# A nanobody against a phosphoesterase from Halobacteriales

The surface covered by this nanobody lay where the end of a helix ran through an acidic loop into a β-sheet, with hydrophobic side chains on the neighbouring strands. It belonged to a phosphoesterase from an unclassified member of the Halobacteriales, and the sequence used may be just one domain of that protein.

Target sequence: MVRIAVFGDTHVPSRADTIPEWVREEVSRADHAIHTGDFDSPEAFEAVQDFAEGDLTAVRGNMDPDLGLPDVEVLDIEGTKLVLTHGTGDLASYERRVTDIAREEGGEEATAIAGHTHQATDTTVEGTRLLNPGSATGADPAPTATMFVLAIEDGTIEVSRHEE

Starting nanobody: QVQLVESGGGLAQAGGSLRLSCAASGRIFSTDGMAWFRQPPGKEREFVAAGRWGSGSTYYADSVKGRFTISRDNAKNTVYLQMNSLKPEDTAVYYCAARGLPFSARIERYEYWGQGTQVTVSS

Structure prediction before any mutation:
Amino acid sequence: MVRIAVFGDTHVPSRADTIPEWVREEVSRADHAIHTGDFDSPEAFEAVQDFAEGDLTAVRGNMDPDLGLPDVEVLDIEGTKLVLTHGTGDLASYERRVTDIAREEGGEEATAIAGHTHQATDTTVEGTRLLNPGSATGADPAPTATMFVLAIEDGTIEVSRHEE
Amino acid sequence: QVQLVESGGGLAQAGGSLRLSCAASGRIFSTDGMAWFRQPPGKEREFVAAGRWGSGSTYYADSVKGRFTISRDNAKNTVYLQMNSLKPEDTAVYYCAARGLPFSARIERYEYWGQGTQVTVSS
Repeated sequence: MVRIAVFGDTHVPSRADTIPEWVREEVSRADHAIHTGDFDSPEAFEAVQDFAEGDLTAVRGNMDPDLGLPDVEVLDIEGTKLVLTHGTGDLASYERRVTDIAREEGGEEATAIAGHTHQATDTTVEGTRLLNPGSATGADPAPTATMFVLAIEDGTIEVSRHEE
Repeated sequence: QVQLVESGGGLAQAGGSLRLSCAASGRIFSTDGMAWFRQPPGKEREFVAAGRWGSGSTYYADSVKGRFTISRDNAKNTVYLQMNSLKPEDTAVYYCAARGLPFSARIERYEYWGQGTQVTVSS
């Protein structure tokens, strides 16, 4: 069983002063961490890299400066494909765009992991699972601070939602 | 089973450059994690840089940021460590490591290791 911490839309310092301690604790317990983008500053990105002890995969969000991050990232966890993209763009097409990227990059069985909306979401769009951890700092318009912890075993992804 | 072979070590002058290579054989995926570690004389092995076998995110120890860069050649299944602005403190045996999960800076997370290549930087 592999544990993956999934968080994003942290917006430090523009919308939150710091990442909550409980989020940092969940990241330290995980085998790896995923940040869905929108760190907002190089200092915030470096801070996340540090408390994740380098166990971090991240994608570029629309509010990020040039941090050297890719727009799309693909992970293979014991045969389970995860396709990461922030989901930048028009909200009306968000689910279609993100799940289309996941199928294109990771195949029909891939799971999309995205951010942007600040809304914690676990849904299926035309047969493709879409996970969005919301905002780990509760950055507006998020109603609360949230993150996901994934338990991946034998091709199954079990999602635990954590919130403030 | 994965085998890793480092090469490109040797002698350099302070301020110079070297490029290390880590060639993988066996089954390794573009999403698999890799890292460079080094063992200075008389010290424990320490983290240098991490990334994936495919293109993507990288992470560097503070002591090498801005001086060392990971790159890769997918066709040769090889990753590189470009080491610029070398210092005597960079003298170490450099090791390439790999794992079947996303990369990590934590040495205990790595399953596969190369034999190491010596880098010596003179003042």

Residues are numbered sequentially along each chain, without an antibody numbering scheme. Every structure and effect described here was computed, and none was confirmed by experiment.

At the outset, the binder's CDR3 spanned both kinds of surface. Its Leu101 and Pro102 lay against target Val2, His32, Leu75 and Ile77, while its Ser104, Ala105, Arg106 and Arg109 gathered around target Glu53 and Asp55. In CDR2, binder Arg52 paired with target Glu73, and binder Thr58 and Tyr59 met the helix at target Gln49 and Asp50. Each set of substitutions was made in the best nanobody so far, the working design, and compared with it.

## Design 1: Ser55Arg, Tyr59Met and Arg99Thr

Ser55Arg and Tyr59Met in CDR2, with Arg99Thr in CDR3, were predicted to impair binding. The variant could not be placed reliably on the target, so its contacts were unknown. Binder Ser55 and Arg99 had only grazed the surface, whereas Tyr59 had rested against target Gln49 and Gly54 and hydrogen-bonded to Asp50. Methionine has neither ring nor hydroxyl, making that substitution a plausible cause, though it was not isolated. The starting nanobody remained the working design.

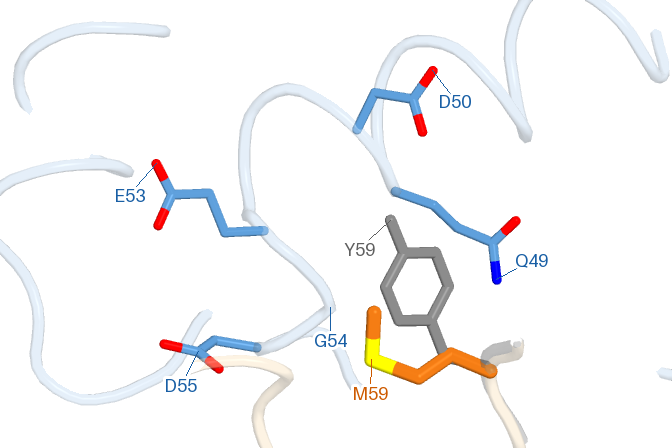
Tyr59Met near target Gln49, Asp50 and Gly54, with the variant laid onto the earlier pose, the old side chain gray, the new one orange and target residues blue. The close-ups each come from a single predicted structure, whose polar contacts are dashed; some don't hold up in repeat predictions, and the text doesn't count them.

## Design 2: Ser55Asn

Ser55Asn alone left predicted binding about the same. The serine had brushed target Glu73, and the asparagine found no consistent partner. Binder Leu101 also lost its packing against target Ile77, at no evident cost. One small polar residue seemed as good as another at this edge of CDR2, and the substitution was not kept.

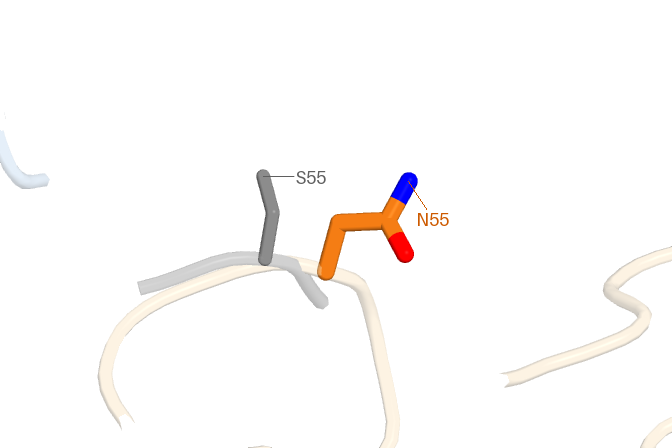
Ser55Asn, with no target residue close enough to be drawn.

## Design 3: Pro102Asp

Predicted binding was essentially unchanged by Pro102Asp in CDR3. The proline had packed against target His32, Leu75 and Ile77. Aspartate stayed against the histidine and hydrogen-bonded to target Thr57, but left the aliphatic side chains, while binder Leu101 came away from target Val2. The polar gain may have offset the hydrophobic losses. Proline was retained.

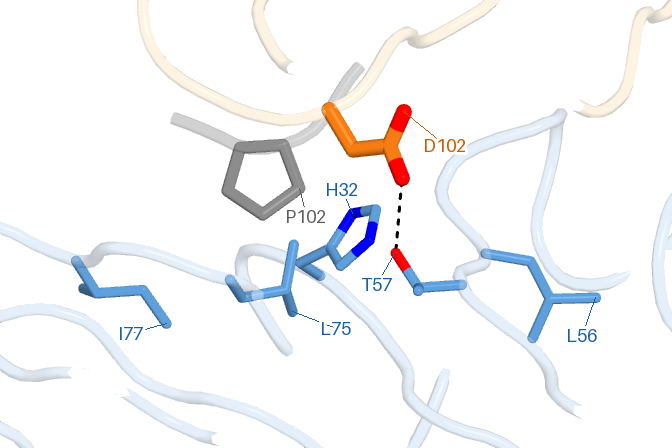
Pro102Asp among target His32, Thr57, Leu75 and Ile77.

## Design 4: Thr31Asn

Thr31Asn in CDR1 was predicted to improve binding. Threonine had only skimmed the target strand from Val74 to Asp76, whereas the asparagine amide, which reaches farther, hydrogen-bonded to the backbone of Val74. In CDR3, binder Ser104 settled against target Asp55, although Pro102 lost target Leu75 and Ile77. The new backbone bond probably contributed to the gain, and this became the working design.

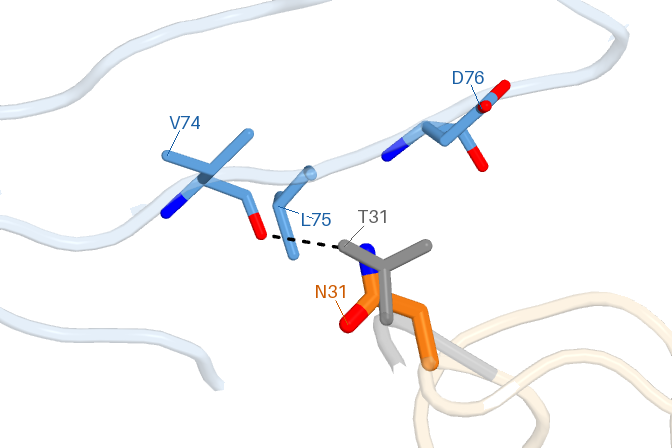
Thr31Asn beside target Val74, Leu75 and Asp76.

## Design 5: Tyr59Asn and Arg106His

With Tyr59Asn in CDR2 and Arg106His in CDR3, predicted binding was far weaker. No dependable pose emerged. Binder Tyr59 had been holding the end of the target helix, and Arg106 had formed a salt bridge with target Glu53 and a hydrogen bond to the backbone of Ser28. Asparagine lacks the broad face of tyrosine, and histidine is shorter than arginine and usually uncharged. Either loss could have been responsible, and both substitutions were dropped.

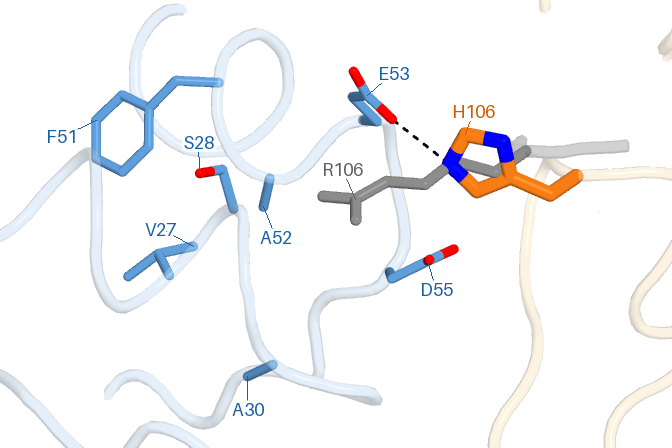
Arg106His near target Ser28, Glu53 and Asp55.

## Design 6: Phe103Asn

Phe103Asn in CDR3 was predicted to improve binding greatly. The phenyl ring had simply leaned on target Gly54. Asparagine hydrogen-bonded to the backbone of target Gly54 and Leu56, and its own backbone bonded to target His32. This stretch of exposed main chain apparently suited an amide, which can both donate and accept hydrogen bonds, better than a ring.

Elsewhere, binder Thr58 and Tyr59 added contacts with the helix and Pro102 regained target Ile77. Among the losses were the bond from binder Asn31 to target Val74 and a salt bridge from binder Arg109 to target Asp31. Asn103 was carried forward.

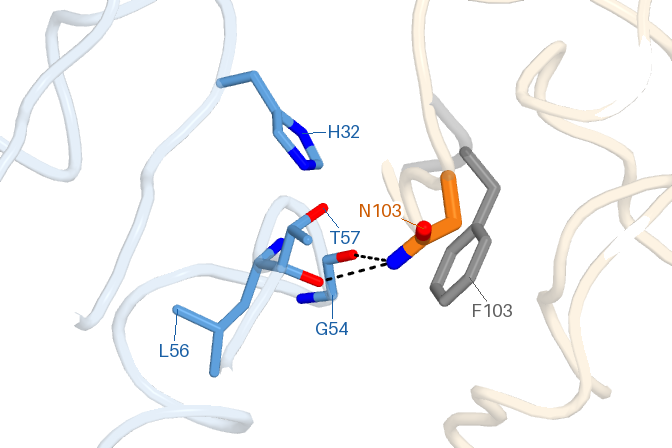
Phe103Asn beside target His32, Gly54 and Leu56.

## Design 7: Phe29Asp and Leu101Ile

Phe29Asp in CDR1 and Leu101Ile in CDR3 together made predicted binding much weaker. Binder position 29 had no lasting contact in either form. Leucine at 101 had packed against target Val2 and Ile77, but isoleucine lay against Val2 and the charged Asp31, a poorer partner for a hydrocarbon. Binder Asn103 also lost its bond to target Leu56. The contacts pointed toward position 101, without excluding an indirect effect of Asp29. Neither substitution was kept.

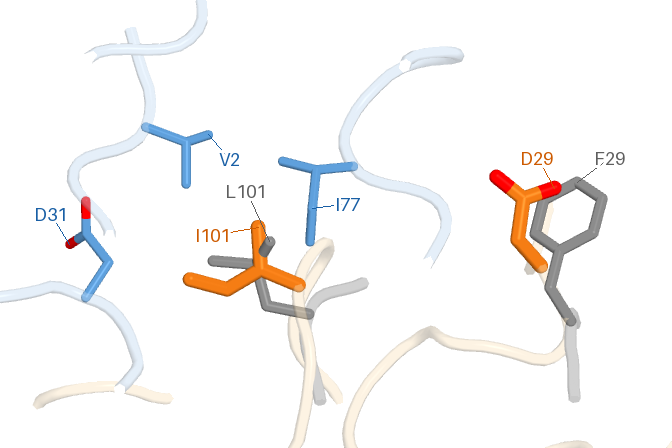
Leu101Ile and Phe29Asp, shown with target Val2, Asp31 and Ile77.

## Design 8: Pro102Asp

Pro102Asp, now made alongside Asn103, was predicted to impair binding severely. Aspartate again bonded to target Thr57, and it packed against His32 and Leu75 in place of His32 and Ile77. Binder Leu101 left target Val2, and Asn103 lost its bonds to target His32 and Gly54. A substitution that had been neutral in design 3 was therefore costly here, perhaps because proline's rigid ring had helped position the new neighbour in this version of the loop. The working design kept Pro102.

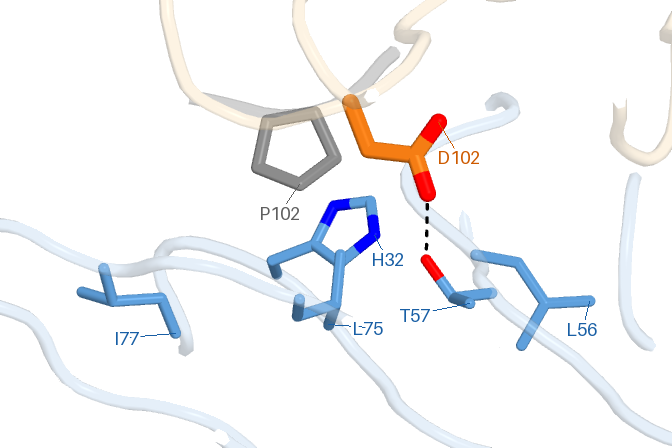
Pro102Asp with target His32, Thr57, Leu75 and Ile77.

## Design 9: Asn31Thr and Asn103Ala

Predicted binding fell sharply with Asn31Thr and Asn103Ala. Threonine gave up the packing that binder Asn31 had made against target Leu75. Alanine merely brushed target Gly54 and Asp55, and the hydrogen bonds of Asn103 disappeared. Binder Arg99 and Arg109 gained polar contacts with target Asp31, evidently without compensating. The result was consistent with the amide at 103 mattering beyond the removal of a bulky ring, although the reversion at 31 could have shared the cost. Both asparagines stayed.

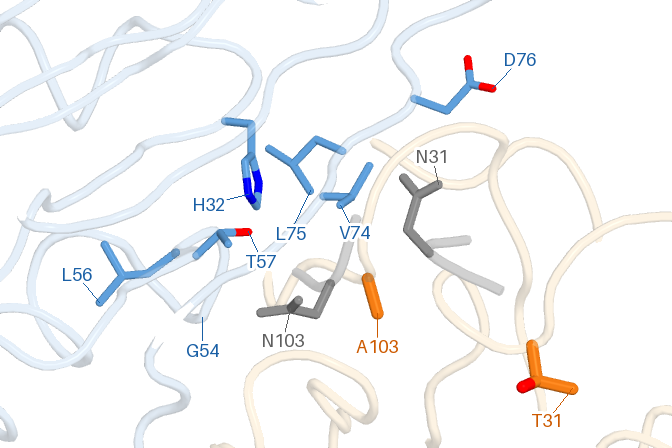
Asn103Ala and Asn31Thr, shown with target His32, Gly54, Leu56 and Leu75.

## Design 10: Leu101Ile

Leu101Ile by itself was predicted to impair binding heavily. As in design 7, the side chain exchanged target Ile77 for Asp31, binder Asn103 lost its bond to target Leu56, and binder Arg109 no longer packed against target Asp31. This substitution was thus enough to produce a large loss without Phe29Asp. Isoleucine branches closer to the backbone than leucine, which may have kept it from reaching Ile77 in this setting. Leucine was retained.

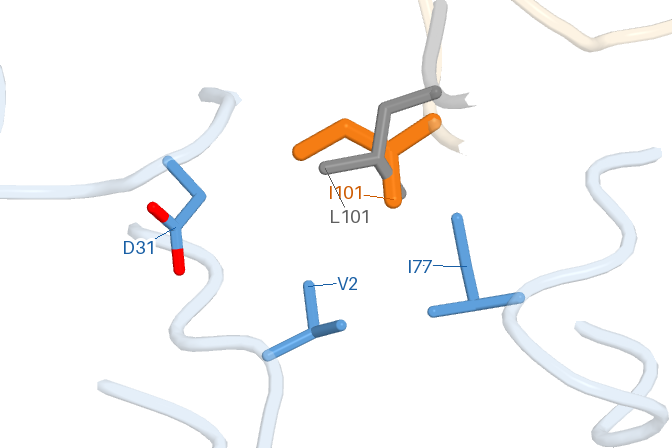
Leu101Ile near target Val2, Asp31 and Ile77.

## Design 11: Arg99Tyr

Arg99Tyr in CDR3 gave weaker predicted binding. The arginine had been only loosely in touch with target Asp31 and Asp55, and tyrosine just grazed Asp55. The backbone bond from binder Asn103 to target His32 was also lost. Such light contacts explained little, but a positive charge near these carboxylates could have helped even without a salt bridge. The working design was unchanged.

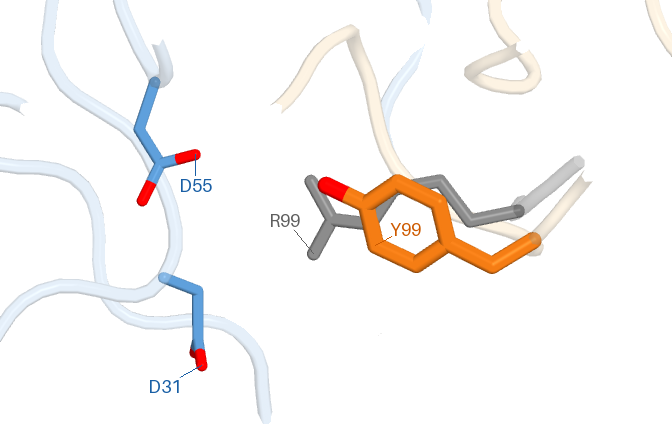
Arg99Tyr near target Asp31 and Asp55.

## Design 12: Trp53His, Ser55Asn and Ser57Asn

The CDR2 substitutions Trp53His, Ser55Asn and Ser57Asn were together predicted to improve binding. None of the original residues had made a stable contact. Now binder Asn57 packed against target Thr57 and hydrogen-bonded to the backbone of Ala58, binder Asn55 rested on target Pro70, and His53 lightly touched target Glu73. Binder Gly56 also formed a main-chain hydrogen bond with target Gly68. In CDR3, Pro102 regained target Leu75, while Asn103 lost its bond to target Leu56.

The gain probably came from CDR2 engaging a wider surface. No single substitution could take the credit, and Ser55Asn alone had been neutral in the starting nanobody. All three entered the working design.

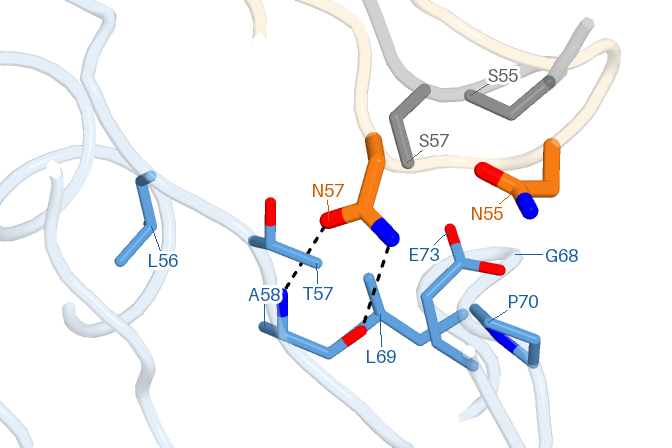
Ser57Asn and Ser55Asn beside target Thr57, Ala58, Gly68 and Pro70.

## Design 13: Ser104Ala

Predicted binding was weaker with Ser104Ala in CDR3. The serine had hydrogen-bonded to target Asp55, whereas alanine only skimmed the loop from Glu53 to Asp55. Binder Asn103 also lost its backbone bond to target His32. Since the two side chains differ only by a hydroxyl, its bond to the carboxylate was the likeliest thing missed. Serine stayed.

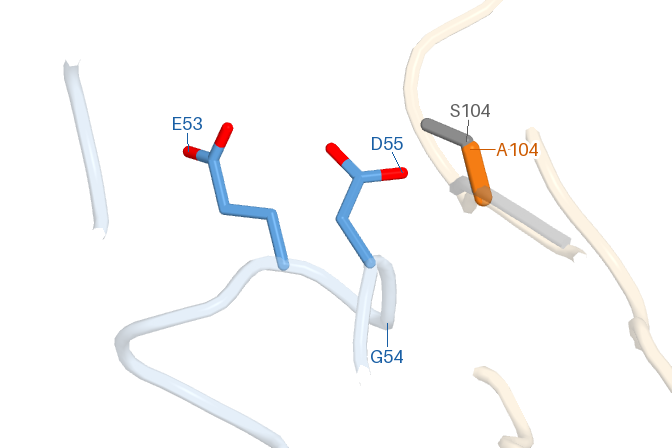
Ser104Ala beside target Glu53, Gly54 and Asp55.

## Design 14: Ser104Arg

Ser104Arg was predicted to impair binding by a wide margin. Arginine replaced the serine's hydrogen bond with a salt bridge to target Asp55 and reached the backbone of target Asp31, and binder Asn55 and Arg109 gained polar contacts too. However, binder Asn103 lost its bonds to target His32 and Gly54, and Pro102 left target Leu75. The long side chain seemed to have been accommodated at its neighbours' expense. With alanine also unfavorable, this position appeared to suit something both small and polar, and serine was kept.

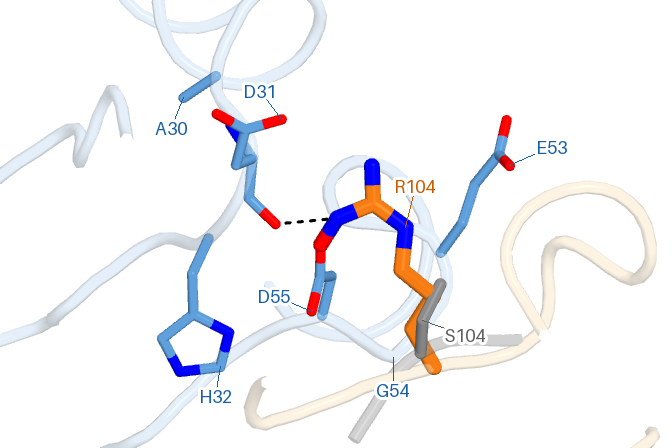
Ser104Arg near target Asp31, His32, Gly54 and Asp55.

## Design 15: Phe29Asp, Leu101Ile and Pro102Asp

Combining Phe29Asp, Leu101Ile and Pro102Asp made little difference to predicted binding. Binder position 29 again had no steady partner. This time Ile101 kept target Ile77 and exchanged Val2 for His32, while Asp102 kept target His32 and Leu75, lost Ile77 and bonded to Thr57. Binder Asn103 lost its bond to target Gly54.

Leu101Ile and Pro102Asp had each been very costly in the previous working design. They may have compensated for each other by keeping the hydrophobic patch covered, or the remodelled CDR2 may have made the interface more tolerant. The contacts did not settle this, and the combination was not adopted.

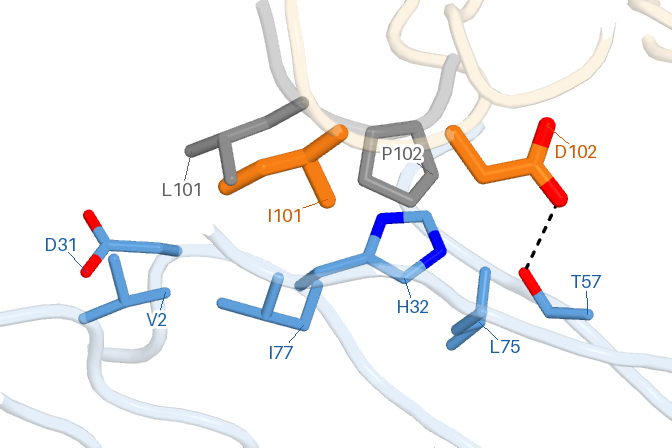
Pro102Asp and Leu101Ile among target Val2, His32, Thr57, Leu75 and Ile77.

## Design 16: Asn31Val and Arg52Trp

Asn31Val in CDR1 and Arg52Trp in CDR2 left predicted binding roughly where it was. Binder Asn31 had packed against target Leu75 and Asp76 and bonded to the latter's backbone, and Arg52 had formed a salt bridge with target Glu73. Neither replacement made a lasting contact. The old interactions were apparently dispensable by this stage, perhaps because exposed polar groups can be satisfied nearly as well by water. The working design stood.

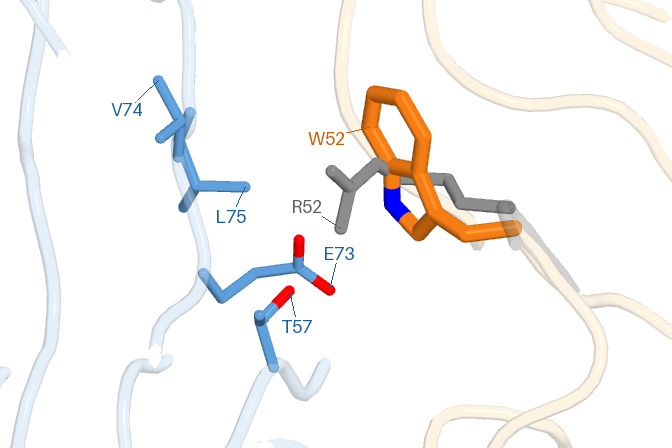
Arg52Trp near target Thr57, Glu73, Val74 and Leu75.

## Design 17: Asn31Ile and Gly54Asn

Predicted binding was stronger with Asn31Ile in CDR1 and Gly54Asn in CDR2. Isoleucine gave up the contacts with target Leu75 and Asp76, and binder position 54 had no consistent partner before or after. Binder Asn57 gained packing against target Ala58, while Asn103 lost its backbone bond to target His32. These contacts did not account for the improvement, and an effect on loop shape was only a possibility. Both substitutions were carried forward.

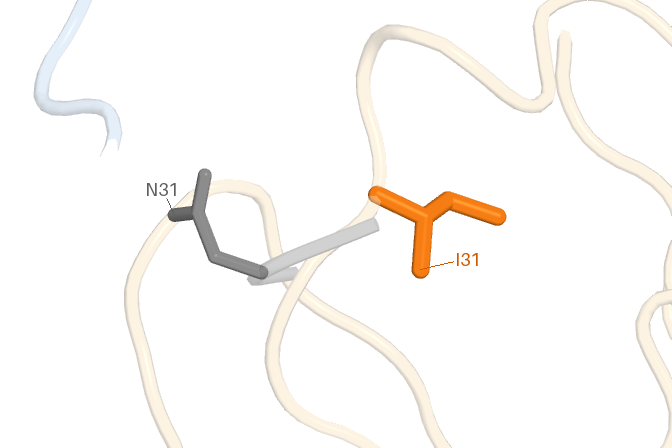
Asn31Ile, with the old binder laid onto the new pose and no target residue near enough to be drawn.

## Design 18: Asn103Phe, Ala105Arg and Arg109Lys

Asn103Phe, Ala105Arg and Arg109Lys, all in CDR3, were predicted to impair binding substantially. Phenylalanine lost the asparagine's bond to the backbone of target Gly54, and Arg105 lacked the main-chain bond that alanine had made with target Glu53. Lys109 preserved the salt bridge to target Asp55 but not the arginine's bonds to the backbone of Ala30 and Asp31. CDR2 shifted too, gaining some contacts but losing others with target Gln49, Pro70 and Glu73. Each substitution removed backbone hydrogen bonding, so all could have contributed, and none was kept.

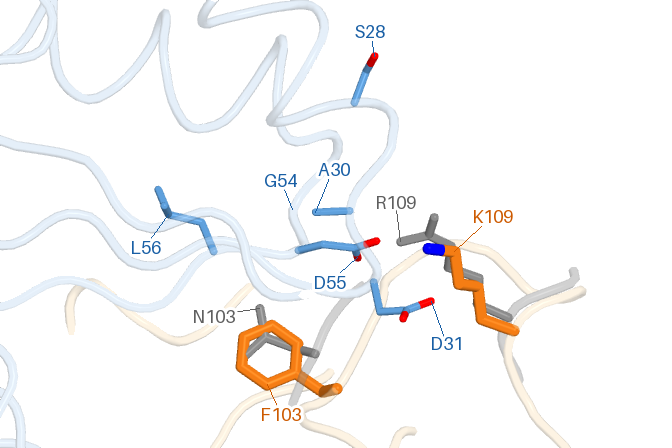
Asn103Phe and Arg109Lys near target Ala30, Asp31, Gly54 and Asp55.

## The final nanobody

Design 17 was the best overall, with a confidently modelled interface and far stronger predicted binding than the start. It carried Thr31Ile, Trp53His, Gly54Asn, Ser55Asn, Ser57Asn and Phe103Asn.

Final sequence: QVQLVESGGGLAQAGGSLRLSCAASGRIFSIDGMAWFRQPPGKEREFVAAGRHNNGNTYYADSVKGRFTISRDNAKNTVYLQMNSLKPEDTAVYYCAARGLPNSARIERYEYWGQGTQVTVSS

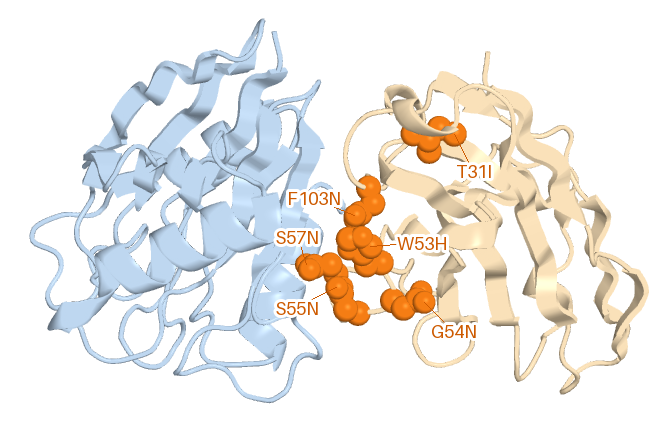
The final complex, with the target pale blue, the binder pale orange and side chains that differ from the start shown as orange spheres.

## What this target wants from a binder

The predictions favored polar side chains of the right size against the target's acidic loop. The clearest cases were an amide at binder position 103, bonding to the backbone of target Gly54, and a small hydroxyl at 104 for target Asp55. Around them, binder Ala105 bonded to the target main chain, and Arg99, Arg106 and Arg109 supplied positive charge, although only Arg99 was tested alone.

On the hydrophobic patch of target Val2, Leu75 and Ile77, binder Leu101 and Pro102 were the most dependable pair. In CDR2, the predictions favored His53, Asn55 and Asn57 as a group, reaching target Glu73, Pro70 and Ala58. They also supported keeping Tyr59 on the helix, though it was only ever replaced along with other residues. Binder positions 31 and 52 appeared more tolerant once CDR2 was engaged.

The choices to avoid, by these predictions, were a ring at binder position 103, alanine or arginine at 104, tyrosine at 99, and Leu101Ile or Pro102Asp alone beside Asn103. Even on this acidic surface, a new salt bridge was not favored when it came at the cost of the neighbouring backbone hydrogen bonds.